# Side-chain requirements of a minibinder against ribosomal protein L7/L12

The starting design is a 64-residue minibinder that rests a helix and a strand against its target, ribosomal protein L7/L12 from an unclassified Leptolyngbya. The target sequence may represent a single domain. All structures and effects on binding described here are computed, and none is measured.

Target sequence: MTSPPEEIIVECPNCKRWYEAWHRPSINRLIDNFSDEFIEKASTAICPYCNCKAALGIWLTNSVEQITIRVPQARFRRKSDRPLYALTLDHIDPTCRLSIMKVIRSITNLGLSDVKELLEHLPQILIEDRDQKKLESLKTTLEAAGAQVTIDYSSNQ

Starting design: SSYYFSEKDMKDIENIIRRLGFHIPTINIVKEDGKIYLNIRDDDTGIIYRAYKEGDVWYYRRIQ

A model of the two together, with the target as the first chain:
């Protein structure tokens, strides 16, 4: 059965940056007469930063009893499977330390000593979430309190 | 996932192919005695491994 396209996050095999792409993990060639070009596009991604091709793999059903498998060579995950974005605390204005700690405690539910330790080892991920608008709102709150923060795609180890 | 293979099965089969070092294998699905086997052929060399699942574990051995 031909799978629907899936939105994924790919780790570039060359530059190691994560980026959005799409993927079809399987195609049934008995039912869908897709071109070799379409199959190539459904099983590869192009890194927007360094233009490196990432092999995503694909299962091609050739007949009821025969399959061709192209094995993935790049790491990737479905956007639906894990938090997609990370809010990272990069730096704080020292004169705003107490205000920033109050915001961090409300966001993370960390205790005071844990927040103090977090601030000693910046940069640190504060929260991961699929909801980019939620993270942008938290970023605005933290910046108003005197923090420098970044939102980026979440790493998957 | 395919009709007969879970996402875990697909990952396990891909790992077998990766361990075997086959470039672009052709897999024939073989039914014998009510069991399903995969004949995994390396099209470059003609080497064939037969794989099957018992419980949650895949087993494979060379047959050609």
């Amino acid at each position: 059965m031909t799978s629907p396209p899936e939105e994924i996050i790919v780790e570039c095999p060359n530059c190691k940056r994560w980026y959005e792409a799409w993927h079809r993990p399987s195609i049934n060639r008995l039912i869908d007469n897709f071109s070799d070009e379409f199959i190539e596009k459904a099983s590869t991604a192009i890194c927007p930063y360094c233009n490196c091709k990432a092999a995503l793999g694909i299962w091609l059903t050739n007949s009821v009893e025969q399959i061709t498998i192209r094995v993935p060579q790049a790491r990737f995950r479905r956007k639906s499977d894990r938090p997609l974005y990370a809010l990272t605390l990069d730096h704080i204005d020292p004169t705003c330390r107490l205000s920033i700690m109050k915001v961090i405690r409300s966001i993370t539910n960390l205790g005071l000593s844990d927040v103090k330790e977090l601030l000693e080892h910046l940069p640190q991920i504060l929260i991961e979430d699929r909801d980019q608008k939620k993270l942008e709102s938290l970023k605005t709150t933290l910046e108003a309190a005197g923090a420098q923060v970044t939102i980026d795609y979440s790493s998957n180890q | 996932s395919s009709y007969y293979f879970s996402e875990k099965d697909m990952k396990d089969i891909e790992n077998i192919i990766r361990r075997l070092g086959f470039h672009i294998p052709t897999i024939n699905i073989v039914k014998e005695d009510g069991k399903i086997y995969l004949n995994i052929r390396d099209d470059d060399t003609g080497i064939i491994y037969r794989a099957y699942k018992e419980g949650d574990v895949w087993y494979y051995r060379r047959i050609q």

The binder's first helix covers a hydrophobic patch on the target. Binder residues M10, I13 and E14, with F5 from the preceding loop, gather around the target's W59, to which E14 also forms a hydrogen bond. Further along the helix, I17 lies against the target's I69 and V71, and R18 hydrogen-bonds to the backbone of target P72. The binder's E7 forms a salt bridge with target R78.

The binder's first strand runs alongside the target's chain, with backbone hydrogen bonds from binder I27 to target I67 and from binder I29 to target E65. Binder T26 and N28 both meet target Q66.

Every swap is made in the binder. Each design is built on, and compared with, the best one so far, called the reference, which at first is the starting design.

## The helix and its neighbouring loop and strand

The first design combines I13->F with I17->V, and predicted binding is much weaker. In the reference, these isoleucines cover target W59 and target I69 and V71, respectively. Phenylalanine adds a rigid ring and valine removes a carbon, so the pair may crowd one part of the patch while underfilling another. The variant has no reliable placement on the target, so its contacts cannot confirm this.

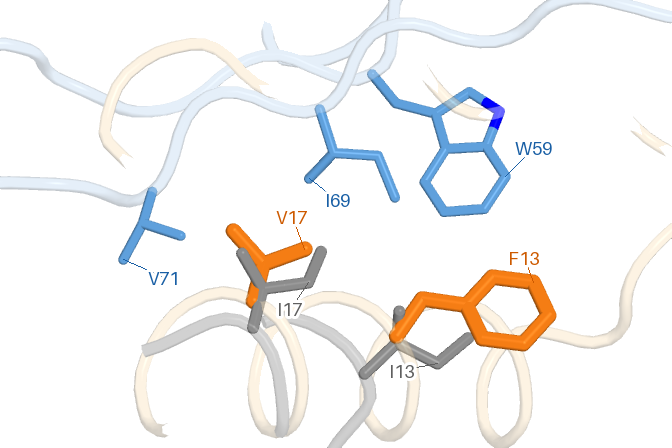
The I13->F and I17->V swaps near target W59, I69 and V71, with old side chains in gray, new ones in orange and target residues in blue. These views use one predicted model apiece and draw its polar contacts as dashes; the description keeps to bonds found in a majority of the models.

Pairing I13->F with I24->S gives weaker predicted binding. Binder I24 sits in the loop after the helix and only grazes target T68, I69 and R70, so serine has little direct contact to lose. Suspicion falls more naturally on the ring beside target W59, but the binding mode is uncertain and the two swaps are not separated here.

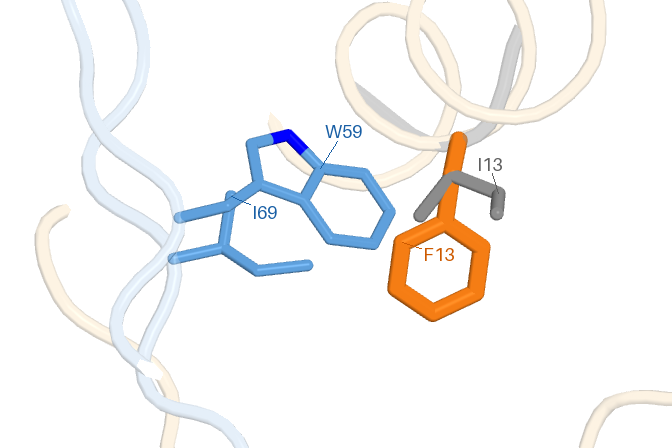
The I13->F swap beside target W59 and I69.

With M10->I and P25->Y, predicted binding becomes far weaker. The flexible methionine that lay against target W59 gives way to a branched residue less suited to a helix. The proline, which brushes target I67, T68 and I69, gives way to a large aromatic residue that no longer restrains the loop. Either could disturb the fit, and no dependable complex emerges to distinguish them.

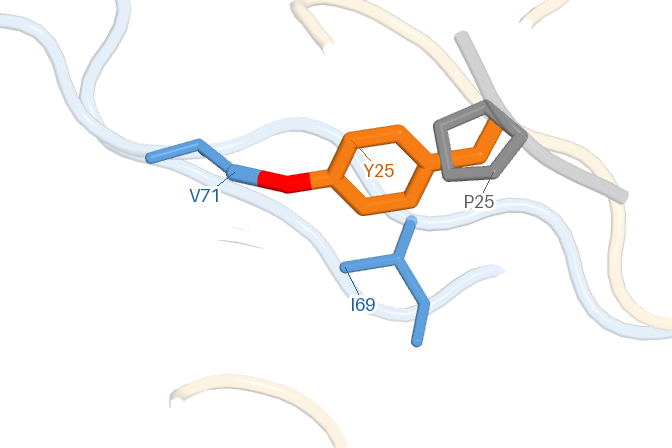
The P25->Y swap with target I69 and V71.

R18->Y together with I29->M also leaves predicted binding much weaker. Tyrosine may be unable to reproduce the arginine's hydrogen bond to the backbone of target P72. Methionine favors strands less than the isoleucine that lay against target E65 and I67, and might loosen the backbone pairing. Both explanations are inferences, since the variant's position is unresolved.

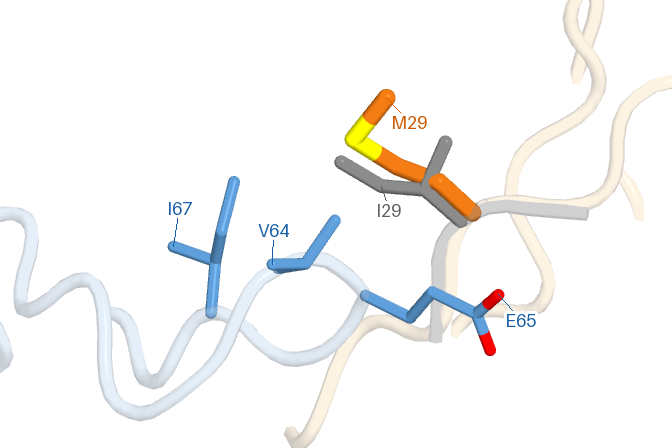
The I29->M swap near target V64, E65 and I67.

The next design carries I17->V and I27->E, and its predicted binding is far weaker. Both original isoleucines touch target I69, and binder I27 also pairs with the backbone of target I67. Burying a carboxylate among these nonpolar side chains would probably be costly, although the smaller valine may contribute too. No convincing docked arrangement is found.

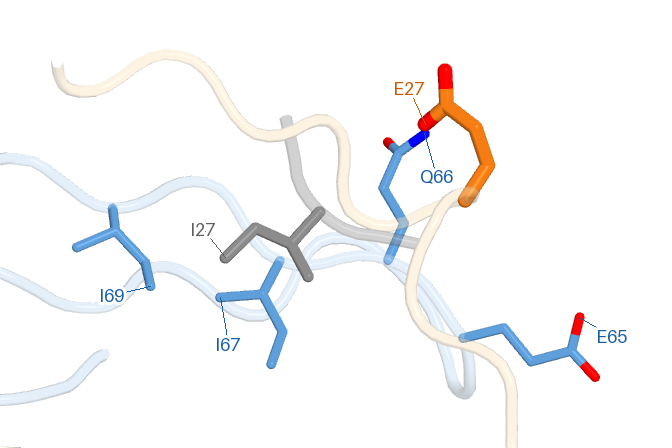
The I27->E swap, with the variant laid onto the earlier design's pose, beside target E65, Q66, I67 and I69.

N28->Q leaves predicted binding about the same. The asparagine hydrogen-bonds to target Q66, whereas the longer glutamine rests against target E65 and bonds to its backbone. One polar contact seems to substitute for another, and the starting design remains the reference.

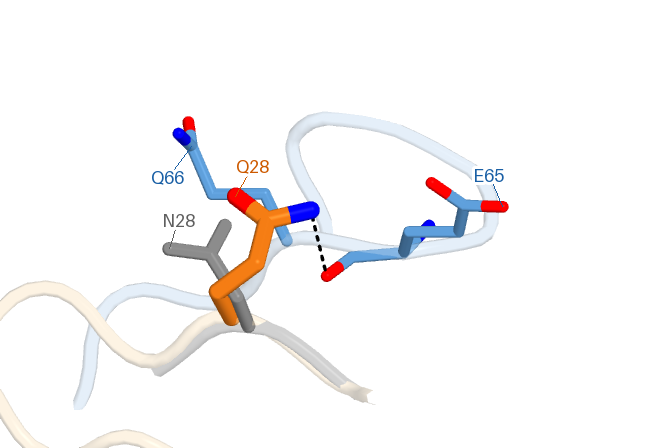
The N28->Q swap with target E65 and Q66.

## The helix face around target W59

When I13->F is made alone, predicted binding is much weaker. The isoleucine's contact with target W59 has no clear successor, as the variant does not settle into a trustworthy complex. This swap is therefore damaging by itself, plausibly because the ring does not fit. The contacts do not explain why the loss is milder when I24->S accompanies it.

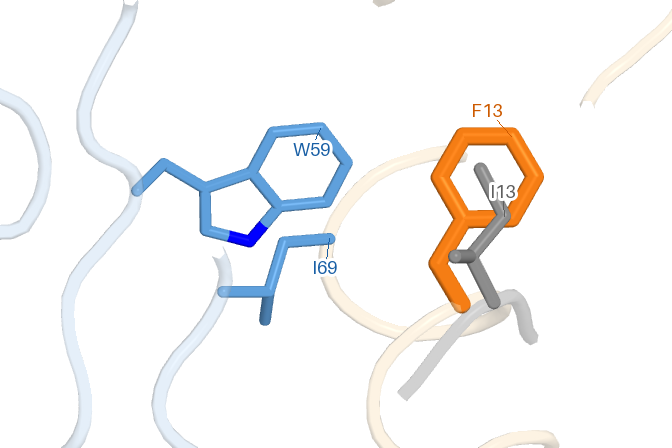
The single I13->F swap beside target W59 and I69.

I13->M likewise makes predicted binding far weaker. Methionine is nonpolar and flexible, yet no well-defined contact with target W59 replaces the isoleucine's. Taken with the phenylalanine result, this suggests that the position needs a compact, branched shape as well as hydrophobicity.

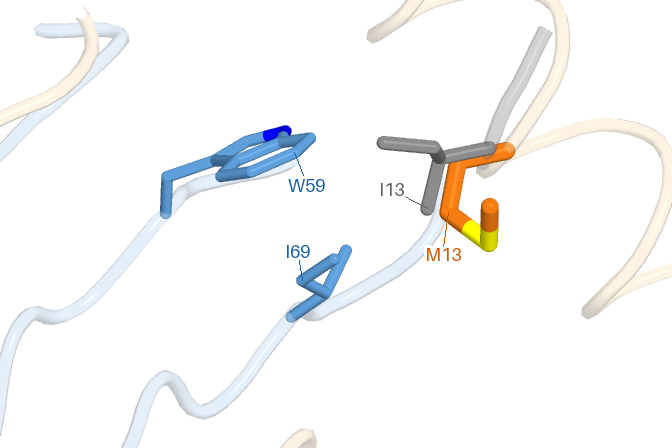
The I13->M swap beside target W59 and I69.

Predicted binding is weaker with E14->F. The glutamate lies between target W59 and P72 and hydrogen-bonds to the tryptophan. Phenylalanine offers nonpolar surface but cannot accept that bond, which may be why the variant lacks a secure position.

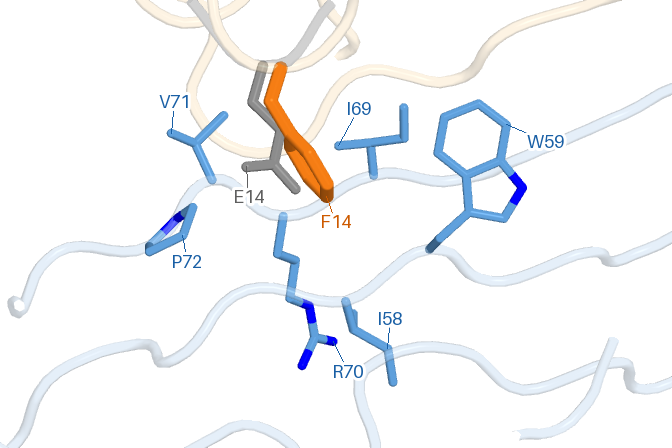
The E14->F swap among target I58, W59, I69, R70, V71 and P72.

Combining E14->M with R18->D yields weaker predicted binding as well. Methionine is a poor hydrogen-bond partner for target W59, and aspartate cannot donate a bond to the backbone of target P72 as arginine can. The helix presumably loses both polar anchors, though the uncertain docking leaves each swap's share unknown.

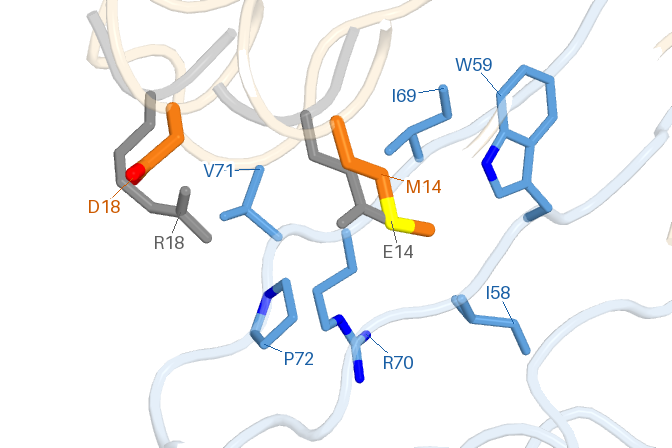
The E14->M and R18->D swaps among target I58, W59, I69, R70, V71 and P72.

For M10->G, predicted binding is much weaker. Glycine removes the side chain that lay against target W59, and it also tends to destabilize helices. Either effect could account for the absence of a reliable complex.

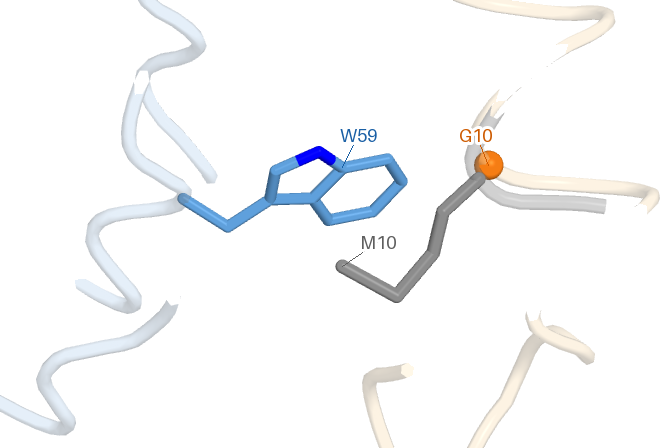
The M10->G swap next to target W59.

M10->K with H23->P gives stronger predicted binding. Lysine keeps the contact with target W59, probably through a long, unbranched carbon chain resembling methionine's. Neither histidine nor proline at binder position 23 touches the target consistently, but proline may stiffen the loop. Elsewhere, binder I27 gains contact with target I67, while the salt bridge from binder E7 to target R78 disappears. Neither swap can be credited alone, and both pass into the new reference.

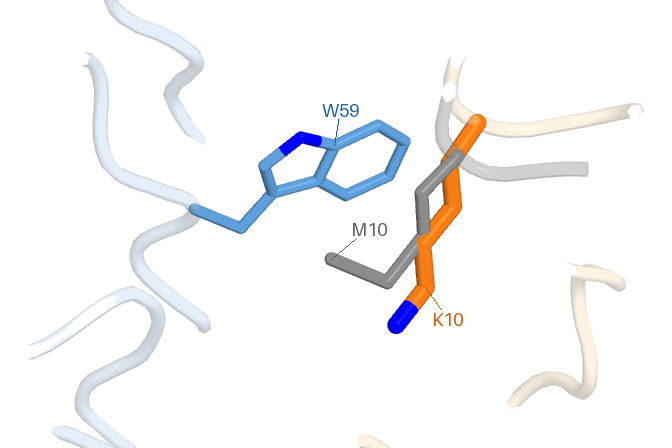
The M10->K swap next to target W59.

## The surface along target E65 to P72

With I17->L and N39->D added, predicted binding is stronger. Leucine meets the same target residues as isoleucine, I69 and V71, and may suit the helix or the patch better. Binder position 39, in the second strand, has no persistent target contact before or after, and binder E14 loses a contact with target V71. The contacts thus offer no clear explanation for the gain. This design becomes the reference, with both swaps retained.

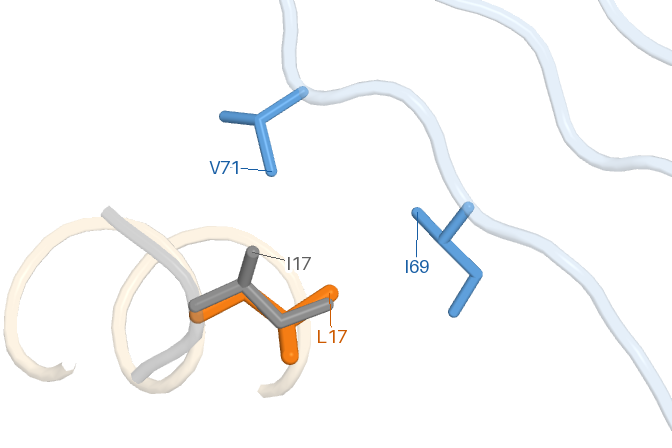
The I17->L swap against target I69 and V71.

E14->F combined with I27->M makes predicted binding far weaker. The first swap again removes the hydrogen-bond partner of target W59, and the second replaces a branched strand residue that fits against target I67 and I69. The drop exceeds that for E14->F alone, hinting that methionine adds a cost, but the references differ and this variant cannot be placed with confidence.

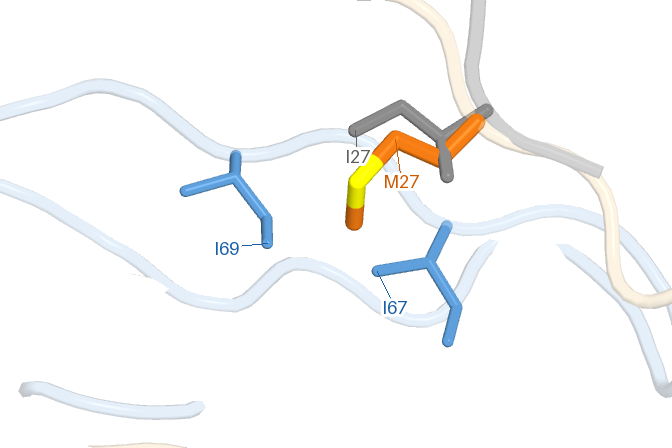
The I27->M swap beside target I67 and I69.

Much weaker predicted binding follows from E14->A with I29->V. Alanine can neither bond to target W59 nor cover as much of target P72 as glutamate does. Valine suits a strand but offers less surface than isoleucine to target E65. The complex is again poorly defined, so blame cannot be divided, although every design that replaces E14 has fared worse.

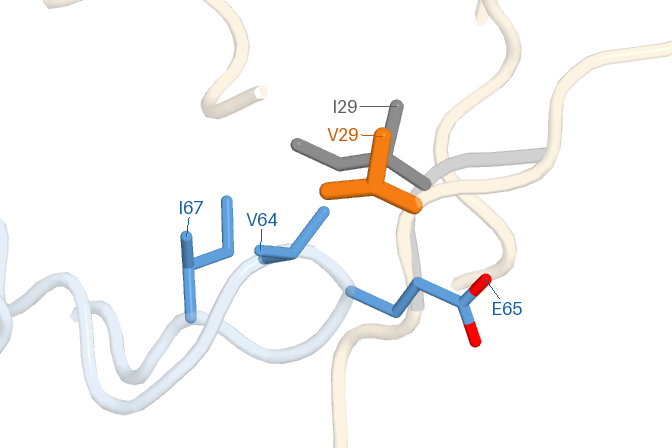
The I29->V swap near target V64, E65 and I67.

The single swap I24->A makes predicted binding stronger. The isoleucine has no lasting target contact in the reference, whereas alanine sits against target R70. Backbone hydrogen bonds appear from binder P23 to target V71 and from binder P25 to target I69, and binder T26 gains a hydrogen bond to target T68. The smaller side chain apparently lets the loop approach and extend the pairing between the chains. The swap is kept.

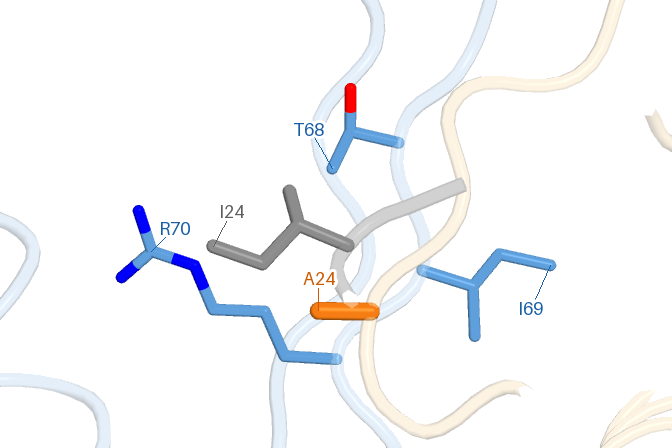
The I24->A swap alongside target T68, I69 and R70.

## The interface as a whole

This last design is the best overall, carrying M10->K, I17->L, H23->P, I24->A and N39->D. Its interface is modelled with confidence, and its predicted binding is far stronger than that of the starting design.

Final design: SSYYFSEKDKKDIENILRRLGFPAPTINIVKEDGKIYLDIRDDDTGIIYRAYKEGDVWYYRRIQ

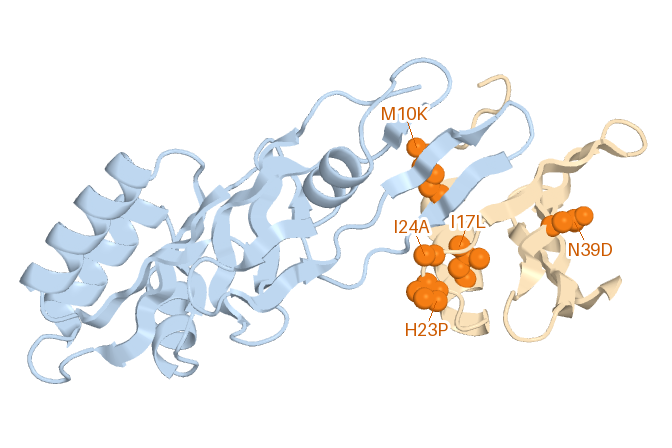
The whole final complex, with the target in pale blue, the binder in pale orange and the side chains that differ from the start as orange spheres.

The predictions favor a binder that encloses target W59 while pairing with the target's backbone from E65 to V71. Around the tryptophan, they favor binder F5, a long unbranched side chain at position 10, isoleucine at 13 and a hydrogen-bonding glutamate at 14. Binder L17 covers target I69 and V71, and binder R18 reaches the backbone of target P72.

Along the binder's loop and strand, the preferred arrangement is a small residue at 24 between prolines, threonine at 26 and isoleucines at 27 and 29, with either amide side chain tolerated at 28. Several of these preferences rest only on paired swaps, and F5 and T26 are never varied. The clearest things to avoid are glycine at 10, phenylalanine or methionine at 13, loss of the hydrogen-bond acceptor at 14, and bulk at 24 that may hold the loop away from the target.